# Mutating a minibinder against the Emiliania huxleyi W2 domain-containing protein

Target, the W2 domain-containing protein: MEAAESSASWRAFLRSPRHCAESLFRQVAEKRELQPLDLFGFLFDGVLDAAAVTTLKAHTRLLQKLYKATPDKKKTQSFLLKQIEALVGRVPELEKKVPTLLKLLYDADILDDEDVLFKWHEKESKKKLGRKVREAAAPFITWLKEADDESEEESD

Starting binder: SPTLEEILSEMDDEDFEILQRIFRVANRLKMAIDQKEAAEASSGSSSKELKKLDKKIDRYSKKLKREMKKAFAGSPLIKEYFDVLFKQLGQNQ

Here is the predicted structure of the unmutated complex.
Amino acid sequence: MEAAESSASWRAFLRSPRHCAESLFRQVAEKRELQPLDLFGFLFDGVLDAAAVTTLKAHTRLLQKLYKATPDKKKTQSFLLKQIEALVGRVPELEKKVPTLLKLLYDADILDDEDVLFKWHEKESKKKLGRKVREAAAPFITWLKEADDESEEESD
Amino acid sequence: SPTLEEILSEMDDEDFEILQRIFRVANRLKMAIDQKEAAEASSGSSSKELKKLDKKIDRYSKKLKREMKKAFAGSPLIKEYFDVLFKQLGQNQ
């Protein structure tokens, strides 16, 4: 009973809470489909840290399953963009990884609605963090626009 | 005694919400600790920045202990989960 709060166990827990939180995310996402948007929120706020690219890659299939369970895809994608902004605010070293994070979710067919992405990028953010994240996203947005030009219907 | 996975399988939505809150606070505490360690390794960090991080660490530490104490009192399954977890962490050398 009292072993749960011993000084040694407490310190061990604080060294790596991400492992336990990641396990919880997997258990809930794999076995229960409760409140998929809240579970995305937990992933970003409770599990992701500086290793976010690796962690997201490791759970692509579960992320896709969770995404399919959301009722409104555009709102989900807008929510994920806000979560990426907040994550960069908590973990500044991820700023340089924003294009990688966006590309990873785009390739997973989760964050792939160009109308949502372009409107988010073009929107003037009144917060310094929002401007920084949009600036960091520019290489991905440019790549996506160039891909569109190659794939767009030919004008006659 | 049951495994962590077996304990999790018995939890309801309210238990999962409480666990998620605990891990959100734990993650933010770990991030603040990491930020302080990085700042201490940098010769460019100000005394004011370090004091701000110390206050954040203290605040999140207190919040985490409060959330866990409340959860243990209100949920036998959450208490059992952490009893098993901390026993495993204490035995892992």

All structures and outcomes here were computed predictions about the interface, not measurements.

## p.Leu8Val and p.Met31Ile

With the starting binder as the baseline, p.Leu8Val with p.Met31Ile greatly raised predicted affinity. Val8 kept leucine's contact with target Gln27 and added Leu24. Ile31 stayed against target Asp49 and Val91 but left Arg90, while binder Lys30 gained a salt bridge to that aspartate. The compact, branched side chains may have seated the helices better. This mutant became the parent for subsequent changes.

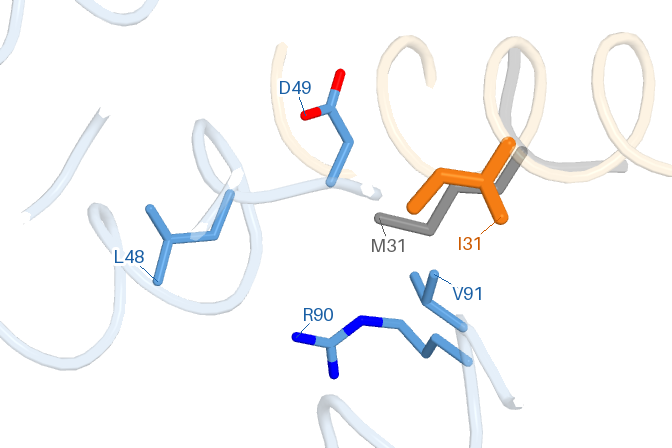
p.Met31Ile, with the old side chain gray, the new one orange, and target Leu48, Asp49, Arg90 and Val91 blue. These views use one predicted model apiece and draw its polar contacts as dashes; the text counts only contacts that most of the models share.

## p.Ile31Leu and p.Gln93Ala

For p.Ile31Leu with p.Gln93Ala, the prediction was impaired binding. Leu31 met the same target residues as isoleucine, but binder Lys30 lost its salt bridge, suggesting that branching at 31 mattered to its neighbour. Ala93 gave up only glancing contacts. The parent was kept.

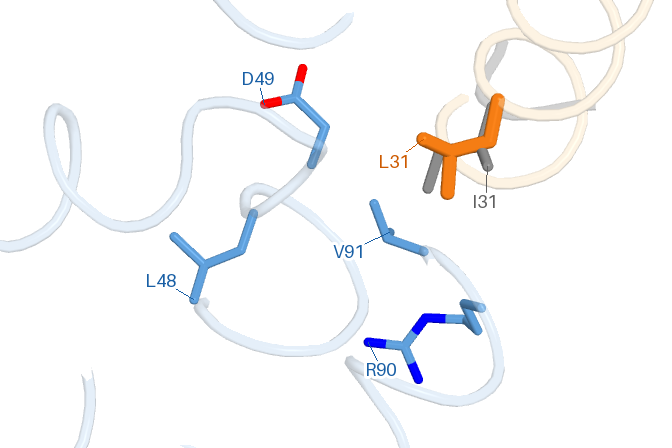
p.Ile31Leu beside target Asp49, Arg90 and Val91.

## p.Arg24Lys and p.Ile33Lys

Versus the parent, the p.Arg24Lys and p.Ile33Lys mutant was predicted to be a far weaker binder and was dropped. Arg24 had rested on target Phe42 and paired with Asp45. In the mutant the binder shifted, and neither lysine held a steady contact. Ile33 had held none either, so its part was unclear.

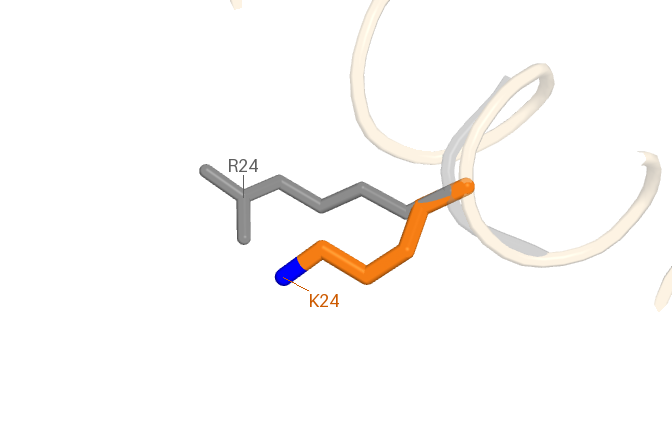
p.Arg24Lys, with the parent overlaid on the mutant's pose and no target residue close enough to draw.

## p.Arg24Lys and p.Gly90His

Together, p.Arg24Lys and p.Gly90His compromised predicted affinity. Lys24 lay against target Phe42 and Asp45 but lacked arginine's salt bridge, so preserving the charge did not preserve the interaction. His90, like glycine, only grazed the target. Neither mutation was retained.

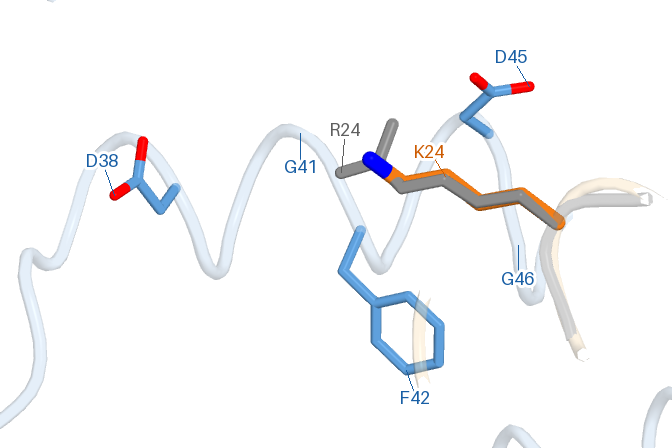
p.Arg24Lys near target Phe42, Asp45 and Gly46.

## p.Glu37Asp and p.Leu89Gly

The modelled interaction was essentially unaffected by p.Glu37Asp with p.Leu89Gly. The shorter Asp37 lost a salt bridge to target Arg15. Leu89 had packed against target Ala12 and Phe13, whereas glycine merely brushed the alanine. Both interactions therefore seemed dispensable, and the parent stayed.

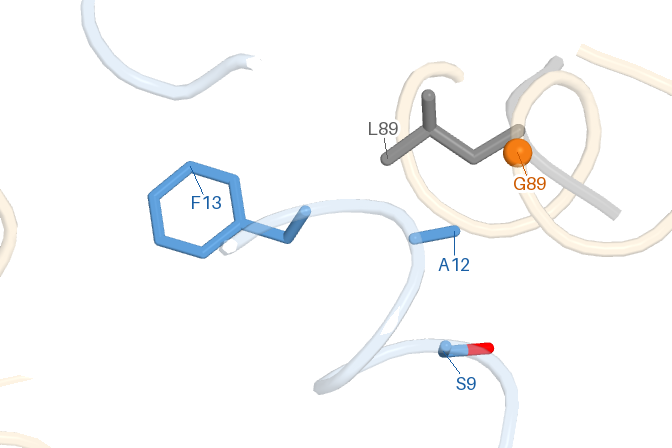
p.Leu89Gly beside target Ser9, Ala12 and Phe13.

## p.Val8Tyr and p.Arg24Thr

The p.Val8Tyr and p.Arg24Thr mutant was predicted to engage the target less strongly than the parent and was set aside. Tyr8 kept valine's partners, but binder Glu5 lost its backbone hydrogen bond with target Gln27. The small Thr24 still touched target Asp45, yet lost both the salt bridge and the contact with Phe42. Either change could have been responsible.

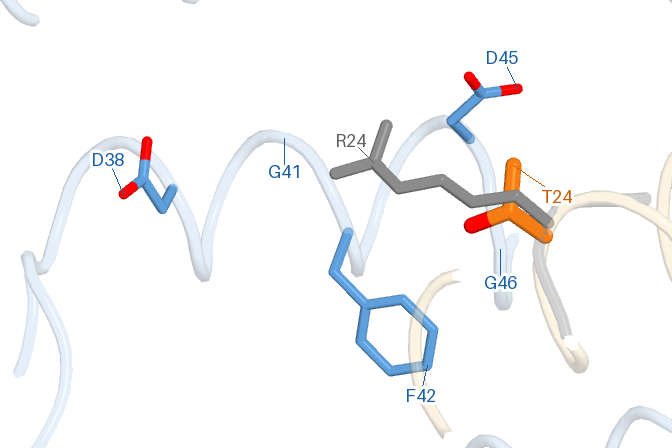
p.Arg24Thr near target Phe42, Asp45 and Gly46.

## p.Leu29Phe and p.Tyr81Lys

Relative to the parent, p.Leu29Phe with p.Tyr81Lys kept predicted affinity near baseline and was not adopted. Phe29 lost leucine's contact with target Leu14, and Lys81 lost tyrosine's faint touch on target Cys20. The binder's first helix exchanged several contacts, perhaps compensating.

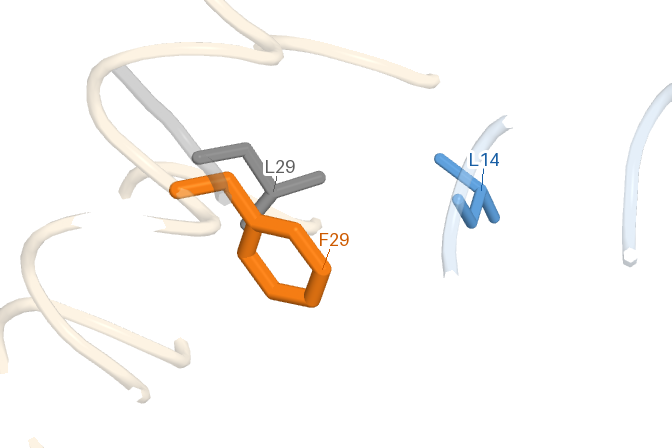
p.Leu29Phe with target Leu14.

## p.Val8Leu and p.Glu37Lys

Modelling p.Val8Leu with p.Glu37Lys gave severely impaired binding, so the parent stood. The binder moved, position 8 left target Leu24 and Gln27, and position 37 lost its bridge to target Arg15. Asp37 had lost that bridge without evident cost, so repulsion between lysine and arginine was a more plausible cause, although the return to Leu8 may also have contributed.

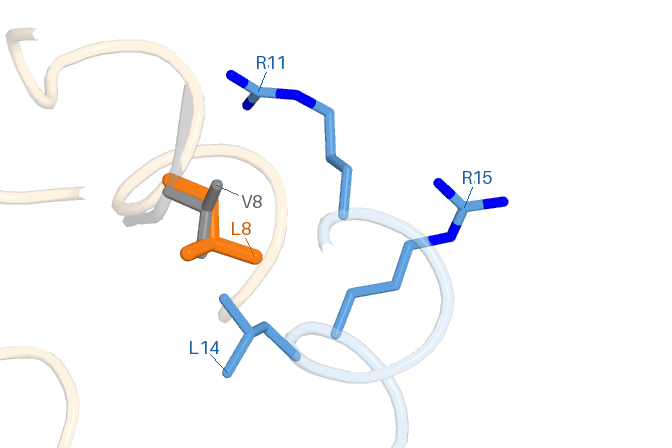
p.Val8Leu, with the parent overlaid on the mutant's pose, near target Arg11, Leu14 and Arg15.

## p.Glu5Leu and p.Phe86Arg

Against the parent, the p.Glu5Leu and p.Phe86Arg mutant was expected to be the weaker binder and was discarded. Phe86, in the fourth helix, had nestled against target Ser9, Trp10 and Phe13. Arginine touched only the serine, probably because a charged group suited that aromatic patch poorly. Leu5 added contact with target Lys31, but both mutated positions lost backbone hydrogen bonds.

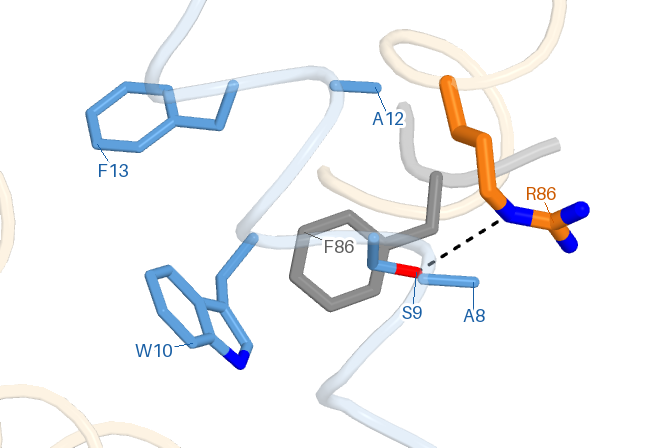
p.Phe86Arg beside target Ser9, Trp10 and Phe13.

## p.Gln20Met and p.Arg24Ile

The p.Gln20Met and p.Arg24Ile mutations boosted predicted affinity, and both entered the parent. Met20 kept glutamine's contact with target Phe42. One helical turn along, Ile24 gave up the salt bridge but covered target Gly46 as well as Phe42 and Asp45. Two hydrophobic side chains around the aromatic ring may have repaid the lost bridge, as lysine and threonine at 24 apparently had not.

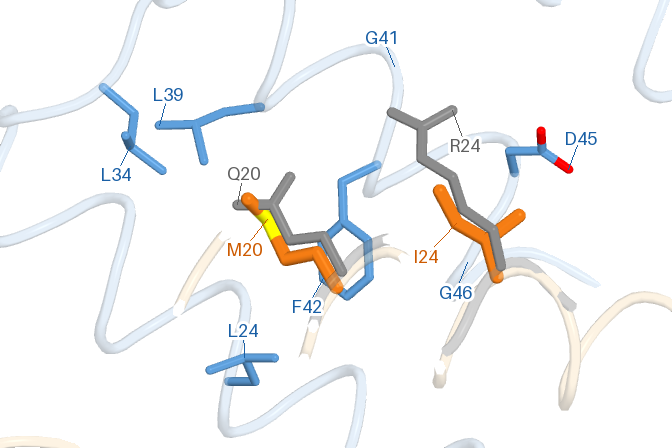
p.Arg24Ile and p.Gln20Met among target Leu34, Phe42, Asp45 and Gly46.

## p.Lys30His and p.Leu89Trp

The computed interaction suffered greatly with p.Lys30His and p.Leu89Trp, and neither was kept. Lys30 had lain along target Arg15 and Pro17 and bridged to Asp49, whereas histidine only skimmed the surface. Trp89 kept target Phe13 but traded Ser9 and Ala12 for Cys20, and the binder was displaced. The lost charge pair, the bulky indole or both could have moved it.

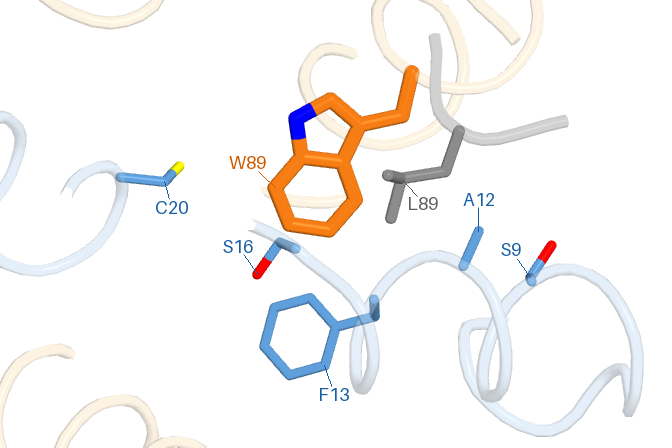
p.Leu89Trp near target Ser9, Ala12, Phe13 and Cys20.

## p.Arg28Met and p.Lys65Pro

In the model, the p.Arg28Met and p.Lys65Pro mutant engaged the target about as strongly as the parent, which was retained. Arg28 had paired with target Asp45 while close to the positive Arg90. Methionine packed against both, so losing an attraction and a repulsion may have evened out. Pro65 gave up contact with target Trp10, with no net penalty despite proline's tendency to disrupt helices.

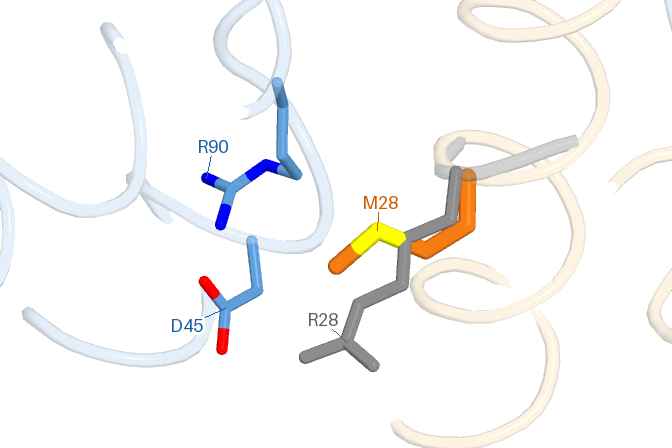
p.Arg28Met with target Asp45 and Arg90.

## p.Asp13Lys and p.Gln35Asn

With the parent as the baseline, p.Asp13Lys and p.Gln35Asn raised predicted affinity, and both were carried forward. Asp13 had placed a negative charge near target Glu33. Lysine made a backbone hydrogen bond with that glutamate and still touched target Leu34. Asn35 preserved glutamine's hydrogen bond to the backbone of target Arg90. Relief of repulsion was the likelier explanation, though neither mutation was tested alone.

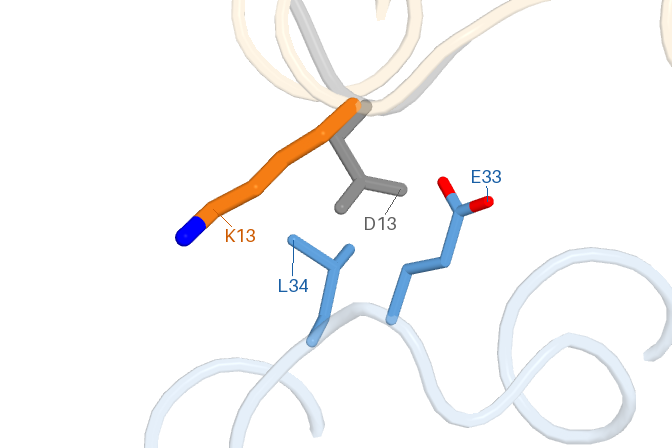
p.Asp13Lys beside target Glu33 and Leu34.

## p.Ser43Pro and p.Lys69Ala

The prediction for p.Ser43Pro with p.Lys69Ala was essentially unaltered binding. Position 43, in a loop, and position 69, in the third helix, had no lasting contact with the target before or after. The parent remained.

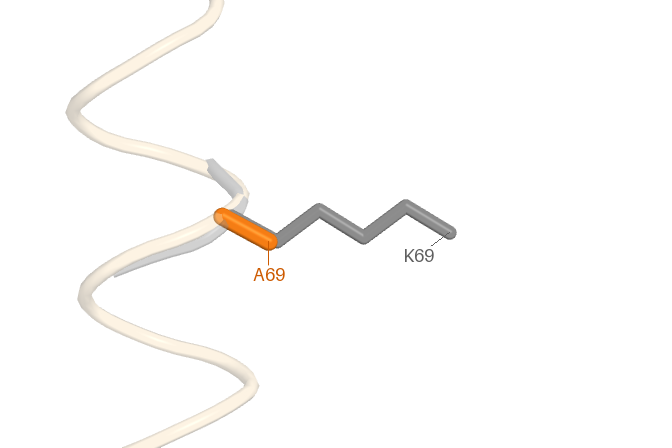
p.Lys69Ala, with no target residue near enough to show.

## p.Ser9Asp and p.Phe23Leu

Versus the parent, the p.Ser9Asp and p.Phe23Leu mutant was predicted to bind about equally well and was not taken up. Asp9 replaced serine's backbone hydrogen bond to target Lys31 with a hydrogen bond to Gln27. Leu23 lost target Cys20 and Leu24 but held Phe13, Ala21 and Phe42, apparently enough of this hydrophobic surface.

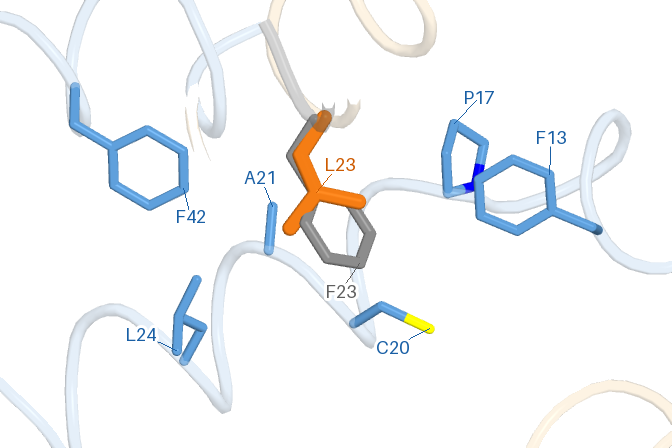
p.Phe23Leu among target Phe13, Cys20, Ala21, Leu24 and Phe42.

## p.Phe23Leu and p.Arg28Lys

The p.Phe23Leu and p.Arg28Lys mutations spared predicted affinity without displacing the parent. This time Leu23 lost only target Leu24, again suggesting that a ring was optional. Lys28 lay against target Asp45 and Arg90, lacking arginine's salt bridge and still facing a like charge.

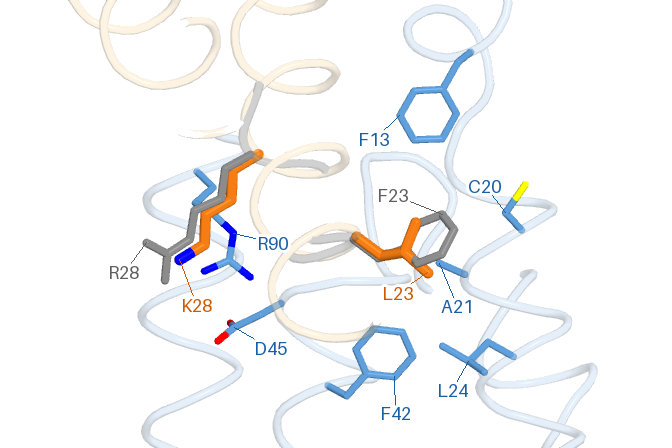
p.Phe23Leu and p.Arg28Lys with target Phe13, Leu24, Phe42, Asp45 and Arg90.

## p.Phe16Ile and p.Glu80Leu

The predicted interaction was largely unaffected by p.Phe16Ile with p.Glu80Leu, and the parent was kept. Ile16 held target Val28 but released Lys31, which also lost its hydrogen bond with binder Ser9, so those lysine contacts seemed to matter little. Neither residue at 80 steadily touched the target.

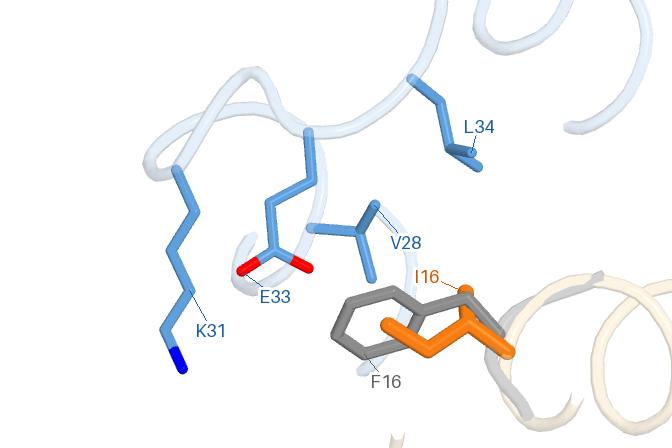
p.Phe16Ile near target Val28 and Lys31.

## The final design and what the target wants

The best design carried p.Leu8Val, p.Asp13Lys, p.Gln20Met, p.Arg24Ile, p.Met31Ile and p.Gln35Asn. It had a confidently modelled interface and was predicted to bind far better than the starting binder.

Final binder: SPTLEEIVSEMDKEDFEILMRIFIVANRLKIAIDNKEAAEASSGSSSKELKKLDKKIDRYSKKLKREMKKAFAGSPLIKEYFDVLFKQLGQNQ

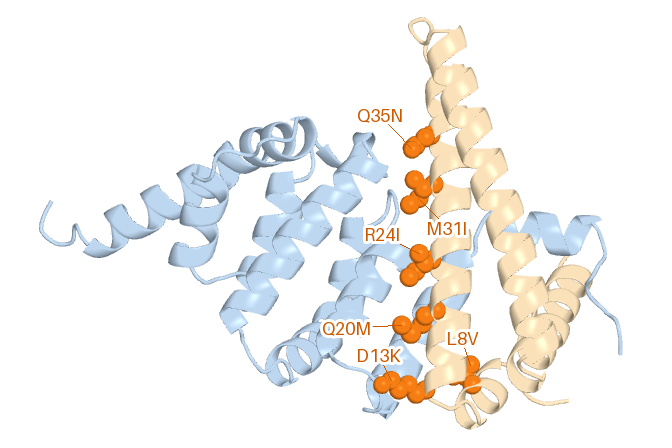
The final complex, with the target pale blue, the binder pale orange and side chains changed from the start as orange spheres.

The predictions favored a hydrophobic face on the binder's second helix, with Met20 and Ile24 against target Phe42 and phenylalanine or leucine at 23. They also favored branched Val8 and Ile31 together, and Phe86 against target Trp10 and Phe13.

Around this core, the favored binder placed Lys13 near target Glu33 and Lys30 against target Asp49. Its Asn35 and untested Asn27 made hydrogen bonds to the target backbone. Binder positions 16 and 28 appeared more forgiving.

The predictions disfavored mutants with lysine or threonine at 24, leucine at 31 or arginine at 86. The largest predicted losses came when the binder shifted, with Lys24 plus Lys33, Leu8 plus Lys37, or His30 plus Trp89. Because mutations always came in pairs, each single-residue preference remained an inference.